Engineer: An arginine on a loop of Drosophila tubulin glycylase 3B (TTLL3B) is ringed by acidic side chains from this nanobody.

The target sequence is LEERMAFIEDYQQTQARSLLLYVREHQPAELISENGTIFSTTLDFALGKVKKMVRHAEHYSLDDARIKPPTPAEIVENQTFMVQSTDVLKSNAKFKVSEKVMAEYARLAGLYLDQIESLRPDYRWDGSRNLWILKPGYQSRGIGIVIRSSLDDILQWTSNNQNKKYIVQKYIERPLLIYRTKFDIRQYMLLTITDTKVSIWTYRDCYLRFSSQEFTMDDLRESIHLTNNSVQKRYKNKTNRDSRLPKNNMWSLDQFKNYLRIMGAPDGSWSKTYNGFKQNLVAVVMASLDETELLQNAFELYGCDFMLDEHYNPILIEINSTPDLSPSTEITARICPMVLKDCIRVVVDLPKNPTAAT

The starting nanobody is EVQLVESGGGLVQAGGSLRLFCAASGFTFDSYAMAWLRQAPGKRREWVAYITRSGSTEYADSVKDRFTISRDNAKNTVSLQMNSLKPEDTAIYFCAADTGWEVVYGESPSDYNYWGQGTQVTVSS

Structure prediction before any mutation:
Amino acid sequence: LEERMAFIEDYQQTQARSLLLYVREHQPAELISENGTIFSTTLDFALGKVKKMVRHAEHYSLDDARIKPPTPAEIVENQTFMVQSTDVLKSNAKFKVSEKVMAEYARLAGLYLDQIESLRPDYRWDGSRNLWILKPGYQSRGIGIVIRSSLDDILQWTSNNQNKKYIVQKYIERPLLIYRTKFDIRQYMLLTITDTKVSIWTYRDCYLRFSSQEFTMDDLRESIHLTNNSVQKRYKNKTNRDSRLPKNNMWSLDQFKNYLRIMGAPDGSWSKTYNGFKQNLVAVVMASLDETELLQNAFELYGCDFMLDEHYNPILIEINSTPDLSPSTEITARICPMVLKDCIRVVVDLPKNPTAAT
Amino acid sequence: EVQLVESGGGLVQAGGSLRLFCAASGFTFDSYAMAWLRQAPGKRREWVAYITRSGSTEYADSVKDRFTISRDNAKNTVSLQMNSLKPEDTAIYFCAADTGWEVVYGESPSDYNYWGQGTQVTVSS
């Protein structure tokens, strides 16, 4: 019950941010009509929601952070907001206000979004569609993953599958695209545990995986949106796909570095991206250690999936504890065996003499 | 026994060139990435250049465009061509071998399995 209520609040907060983003990204004249059906109170509600989010993020007071059931009046207000905002975002419904009033709302939307995005930089990636990805807790390789936008559909889906645990995550609507196509980066991570001391390792080589079709938010098919190899291997590349993309849907790191050079990315862009991988992975592992029993002389190999934003900042998507290391392309045929061989060297050879020849 | 042996160091005037060599033995050379590092008197050892198993290269900003790392897997050697040398390049230069894994938290900051004894490079003004 508390998890369900917490998700509903997150969904409503995301809807408020989505509406403000929509308003910021359009000219005021595009948003209004004399025959408009959307009330200015919908904008007032969204602004108020985001203002509360800013105060919460700045203060982080546990006394005021308790989740309370909404009052009957709040339920009606939330429902009215959800209906009106959905009409704007999905049906292009117009506001019945003057252009001057709409311009002031656009200014306030920008102000509040800048405030919350400075406190939560990840919100810049959310977009305006309020999409969520549902992942089975025990599944991997893309099995059982669905993307949904409707709150009712999400709640019904989880109720119909209540014997299974699901992870519900906000879908990243604004990933960096290469030649209009979605990709991720597979980064390997190794944890080693000796004498209750943990070491975190990242592999210096990685590879990119592309979807088989051009990216669009107008179609939520898995062939467009799930870059997992197990998903994409079931699909053929569309004939209108950019010819500069690899036919086997993979790039080596060297190919990606060459792309960055061609696109005029600043010197050191890859180094900054890779440092971001390290920082993200260290943070996640360290946050998890308080709840993990340490096993003497153990190691774990993980496959970590990242997307990038338009500034090449990494977005950690997933850490897989059972990564597929099967050679599926010339790139994985080279990298995956080396990851395993090098893992043995780290686990077996280095403990005897980690800083000198043995 | 694993051995990395550096050679080619010496005294050179500023603006000059040197080529360092590292001969590897006692392990499967083409299974390791290779690196050059250097240590000036009283300073910490610093990375200079890195070459992957497949031949991809990377350089520290201080030597980029002046130094070139290369490898010959048939001869089990790695070399460092150093051009436009500056007095600041004066250091003991070490050859090192590496797996593909980099420690980013925990154990010693040394990322390299094996090290050579070093060769002195002195650049006079």

Analyst: Every structure and binding outcome here comes from computation rather than experiment. Numbering sequentially along each chain, that arginine is target R204, which forms salt bridges with binder D98, E102 and D111. The binder's CDR3 pairs its backbone with target I200, T202 and R204, and sets W101 in a pocket that includes target Y188, L190, Y203 and V346.

Engineer: For the first trial, say whether A33T, E58D and V103L together raise binding.

Analyst: They don't; predicted binding is flat. Leucine at binder 103 rests on target W201 just as valine does. T33 gains only a glancing contact with target R204, and D58, like the glutamate, merely brushes target S271. The starting design stays.

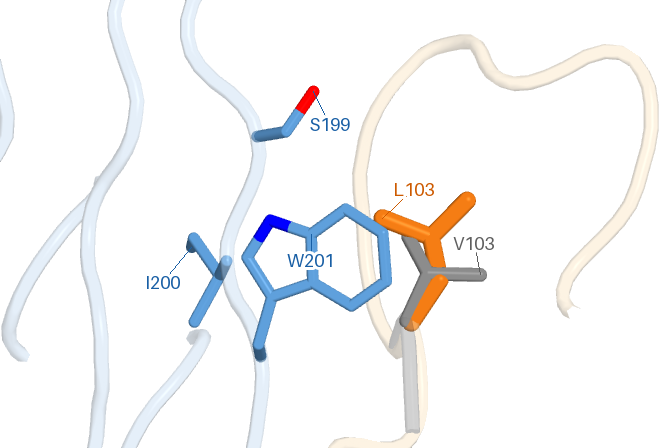
V103L beside target S199, I200 and W201, with the old side chain gray, the new one orange and target residues blue. Throughout, dashed lines are the polar contacts of just the one model drawn; the text follows the consensus of the predictions, so the two can differ.

Engineer: Can R53H, G100K and W101K be regarded as beneficial?

Analyst: No, they are predicted to be highly detrimental, and are dropped. No reliable pose emerges, so the new contacts are unknown. Lysine probably suits the tryptophan's largely hydrophobic pocket poorly. However, the trial also replaces R53, which pairs with target D342, and G100, whose backbone bonds to target R204, so the blame cannot be assigned.

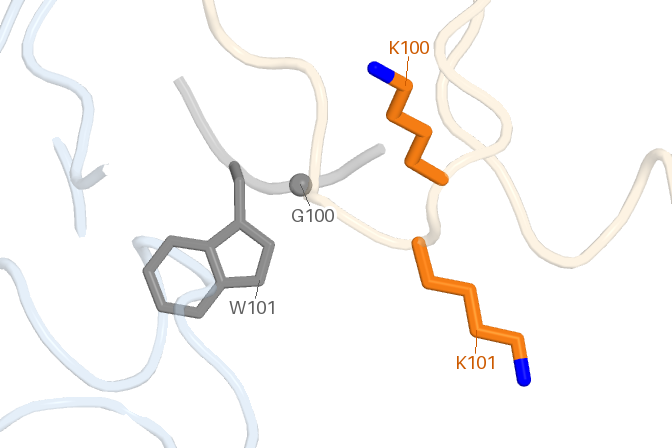
W101K and G100K, with the old binder laid onto the new pose and no target residue near enough to draw.

Engineer: Could you tell me whether R53L, E58W, T99N and V103I improve affinity?

Analyst: No, predicted affinity probably drops, so the start is retained. Binder 53 leaves target M338 and D342 for R204, and binder 99 trades packing against target D342 and R345 for a backbone hydrogen bond to R204. W58 finds no lasting partner, while I103 still meets target W201. The pose shifts and binder S31 and Y32 lose target R345, suggesting a wider disturbance.

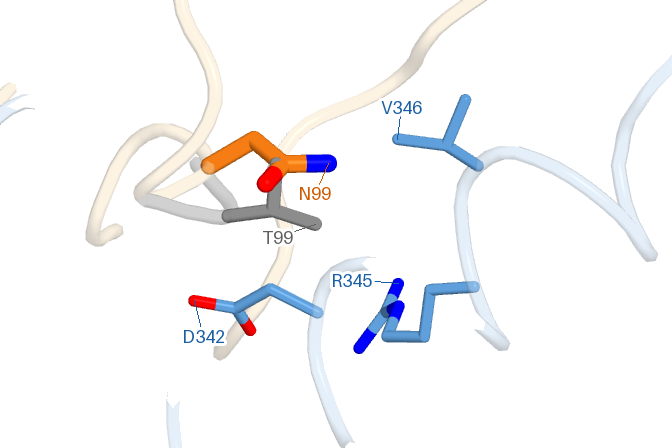
T99N with target D342, R345 and V346.

Engineer: How would A33T, S54R, E58D and K64R change engagement?

Analyst: They strengthen modelled engagement, and all four enter the best design so far. In CDR2, R54 lies against target R334 despite their like charges, where serine has no stable contact. D58 and framework R64 only graze target S271, and T33 has no steady partner. Binder W101 gains a hydrogen bond to the backbone of target D342. The new packing may help, but no substitution is isolated.

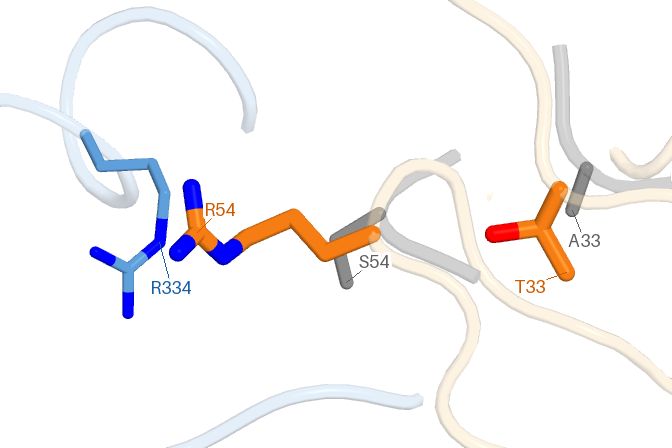
S54R and A33T, shown with target R334.

Engineer: What happens to binding if we go with E102Q?

Analyst: It is predicted to improve slightly, and Q102 is carried forward. This CDR3 residue keeps its backbone bond to target T202 but gives up salt bridges with target R204 and K278. Those contacts don't explain a gain. Possibly a neutral amide costs less to remove from water than a carboxylate.

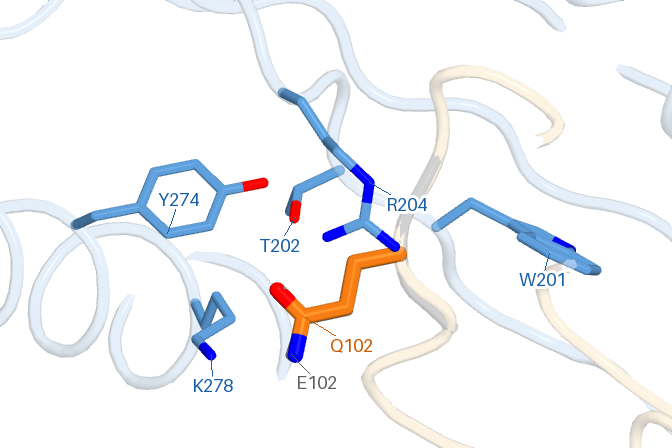
E102Q among target T202, R204, Y274 and K278.

Engineer: Say whether T52N with Q102E raises binding.

Analyst: It doesn't; it lowers predicted binding, and neither is kept. Binder 52 has no stable contact before or after. Glutamate restores the bridges to target R204 and K278, but hydrogen bonds from binder S31 to target R345 and from binder W101 to target D342 disappear. Extra charge pairs need not improve the whole interface.

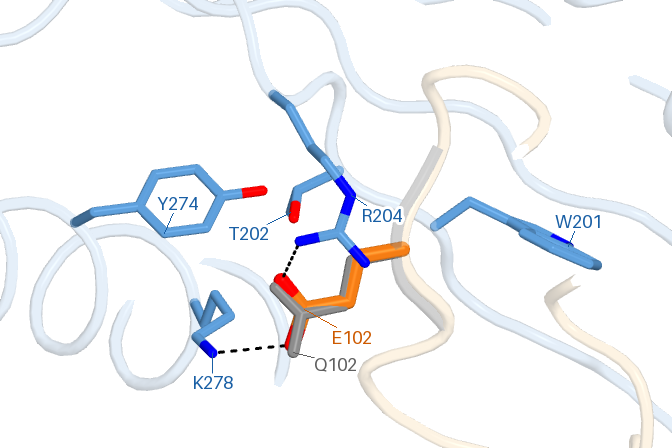
Q102E with target T202, R204 and K278.

Engineer: Can S56H and S110I be considered beneficial?

Analyst: No, the pair is strongly detrimental in the predictions and is discarded. H56 in CDR2 retains serine's hydrogen bond to target D254 and adds packing there, while I110 in CDR3 turns a faint contact with target A357 into a closer one. Elsewhere, the same S31 and W101 hydrogen bonds go, along with a salt bridge from binder E107 to target K197. Added bulk at either position may unsettle the fit.

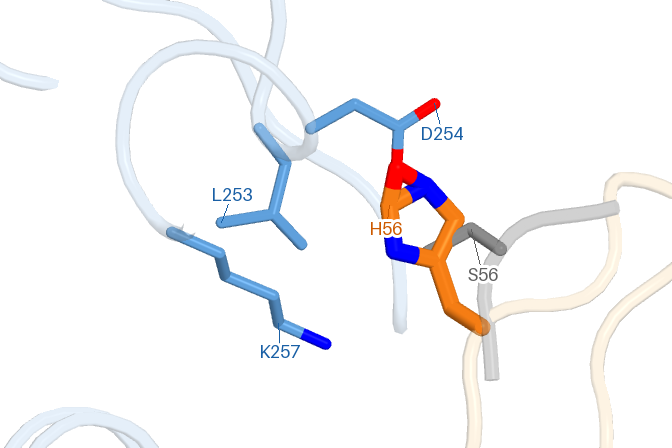
S56H near target L253, D254 and K257.

Engineer: Do T52N, Q102E and V103L together improve affinity?

Analyst: No, computed affinity is steady, so the best design so far stands. N52 brushes target D205, E102 regains its bridges to target R204 and K278, and L103 keeps the contact with target W201. Only V103L separates this from the weaker T52N and Q102E variant, so leucine appears to compensate here, perhaps by covering the indole better.

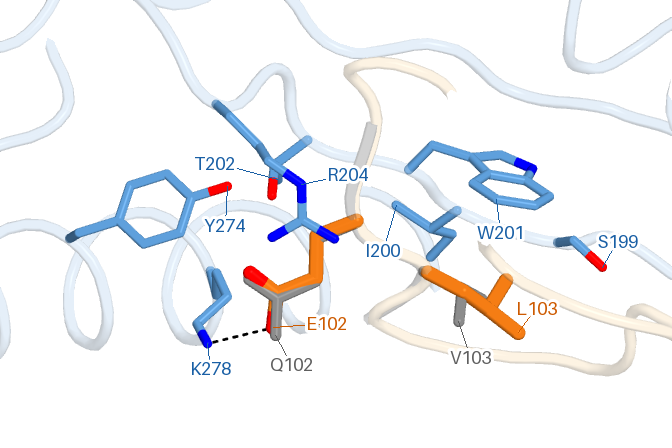
Q102E and V103L with target W201, T202, R204 and K278.

Engineer: How would T52N alone change engagement?

Analyst: It leaves predicted engagement about the same and is not adopted. Threonine has no steady partner, and asparagine only skims target D254. This points to glutamate, or the combination, as the trouble with T52N plus Q102E.

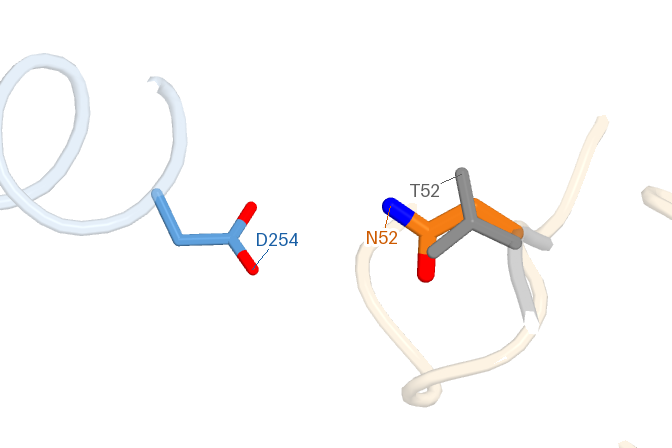
T52N beside target D254.

Engineer: What happens with R54Y, V103L and Y114H?

Analyst: Predicted binding improves, and all three join the best design so far. Y54 preserves packing against target R334 without the repulsion, and an aromatic ring is generally a good neighbor for arginine. L103 stays on target W201, while H114 loses tyrosine's faint contact with target N353. Charge relief and the larger leucine are both plausible contributors, but this trial cannot separate the substitutions.

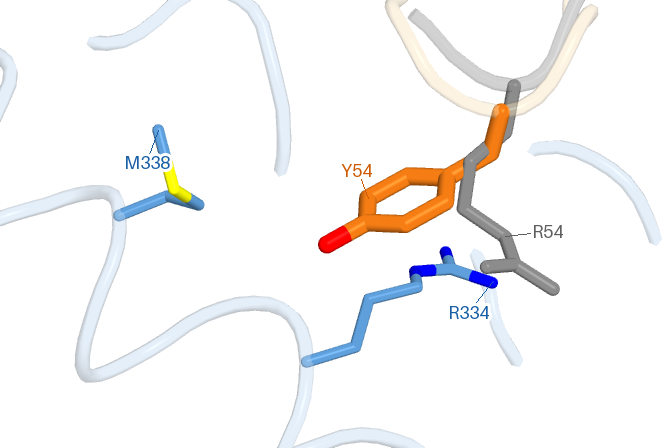
R54Y with target R334 and M338.

Engineer: Say whether R53L raises binding.

Analyst: It doesn't; modelled binding is flat, and R53 stays. Leucine still lies against target M338, shedding both the salt bridge with target D342 and the repulsion from target R345. Those effects may roughly cancel. By itself, in this background, R53L does not reproduce the probable loss of the earlier trial that includes it.

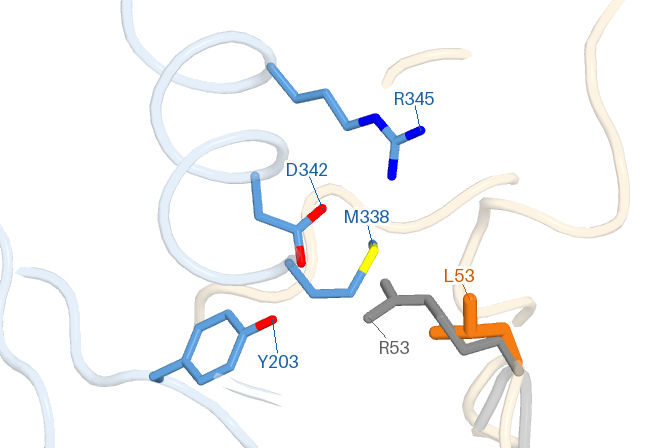
R53L among target Y203, M338, D342 and R345.

Engineer: Can T33H with Q102E be regarded as beneficial?

Analyst: No, the pair is predicted to be inconsequential, and neither is retained. In CDR1, H33 reaches target M338 and hydrogen bonds to target D342, which threonine does not, but binder R53 loses its bridge to that aspartate. E102 exchanges glutamine's hydrogen bond and packing with target K278 for salt bridges to K278 and R204. Histidine might be offsetting a small cost from glutamate.

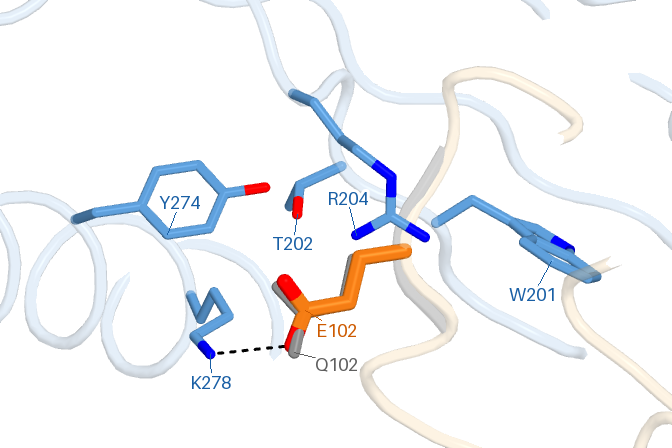
Q102E beside target T202, R204, Y274 and K278.

Engineer: Could you tell me whether T99Q improves affinity?

Analyst: No, expected affinity drops, so T99 remains. Threonine sits against target V346 and L350; glutamine keeps these and also reaches target W201 and R345. Meanwhile, binder N113 loses its hydrogen bond to the R345 backbone. A longer polar side chain may fit this hydrophobic patch poorly, even though it touches more of the target.

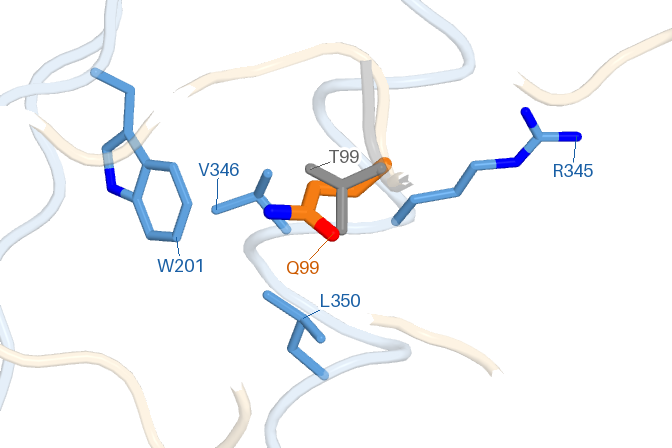
T99Q with target W201, R345, V346 and L350.

Engineer: How would Q102E and L103V change engagement?

Analyst: They weaken predicted engagement slightly and are not kept. E102 again bridges to target R204 and K278 in place of glutamine's hydrogen bond to K278. V103 still meets target W201, while binder P109 loses target P354. This fits mild preferences for glutamine and leucine, without showing each one's share.

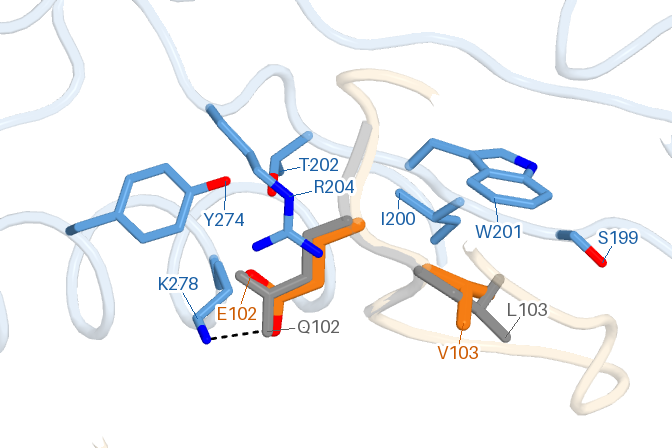
Q102E and L103V with target W201, T202, R204 and K278.

Engineer: Which design is best overall?

Analyst: The one carrying A33T, S54Y, E58D, K64R, E102Q, V103L and Y114H. It is predicted to bind far better than the start, with moderate confidence in the modelled interface.

Its sequence is EVQLVESGGGLVQAGGSLRLFCAASGFTFDSYTMAWLRQAPGKRREWVAYITRYGSTDYADSVRDRFTISRDNAKNTVSLQMNSLKPEDTAIYFCAADTGWQLVYGESPSDYNHWGQGTQVTVSS

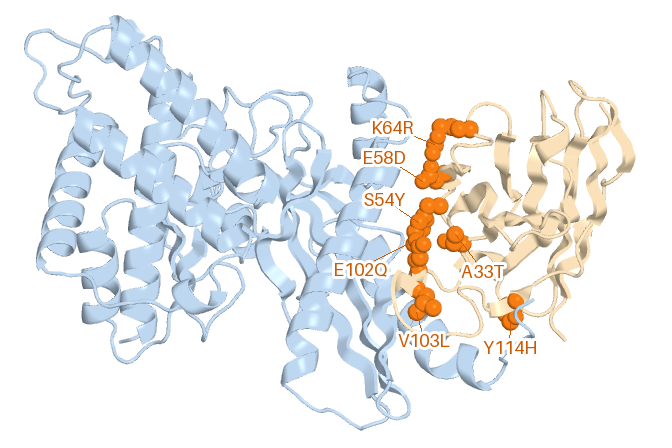
The whole final complex, with the target pale blue, the binder pale orange and side chains that differ from the start as orange spheres.

Engineer: What does this target want from a binder?

Analyst: The predictions favor a CDR3 that pairs its backbone with target I200, T202 and R204, fills the pocket with W101, and lays V104 and Y105 against target I200 and V282. Binder D98 supplies an acidic partner for target R204. These roles are inferred from contacts, since none of those binder residues is substituted alone.

At binder 102, neutral glutamine is slightly favored over glutamate despite the basic neighbors. Position 103 suits an aliphatic side chain on target W201, with leucine helping in some backgrounds, and position 99 suits compact threonine. Tyrosine at 54, facing target R334, is favored as part of a group of substitutions, while 53 accepts arginine or leucine against target M338.

The predictions argue against glutamine at 99, against enlarging S56 and S110 together, and against the combination that puts histidine at 53 and lysines at 100 and 101.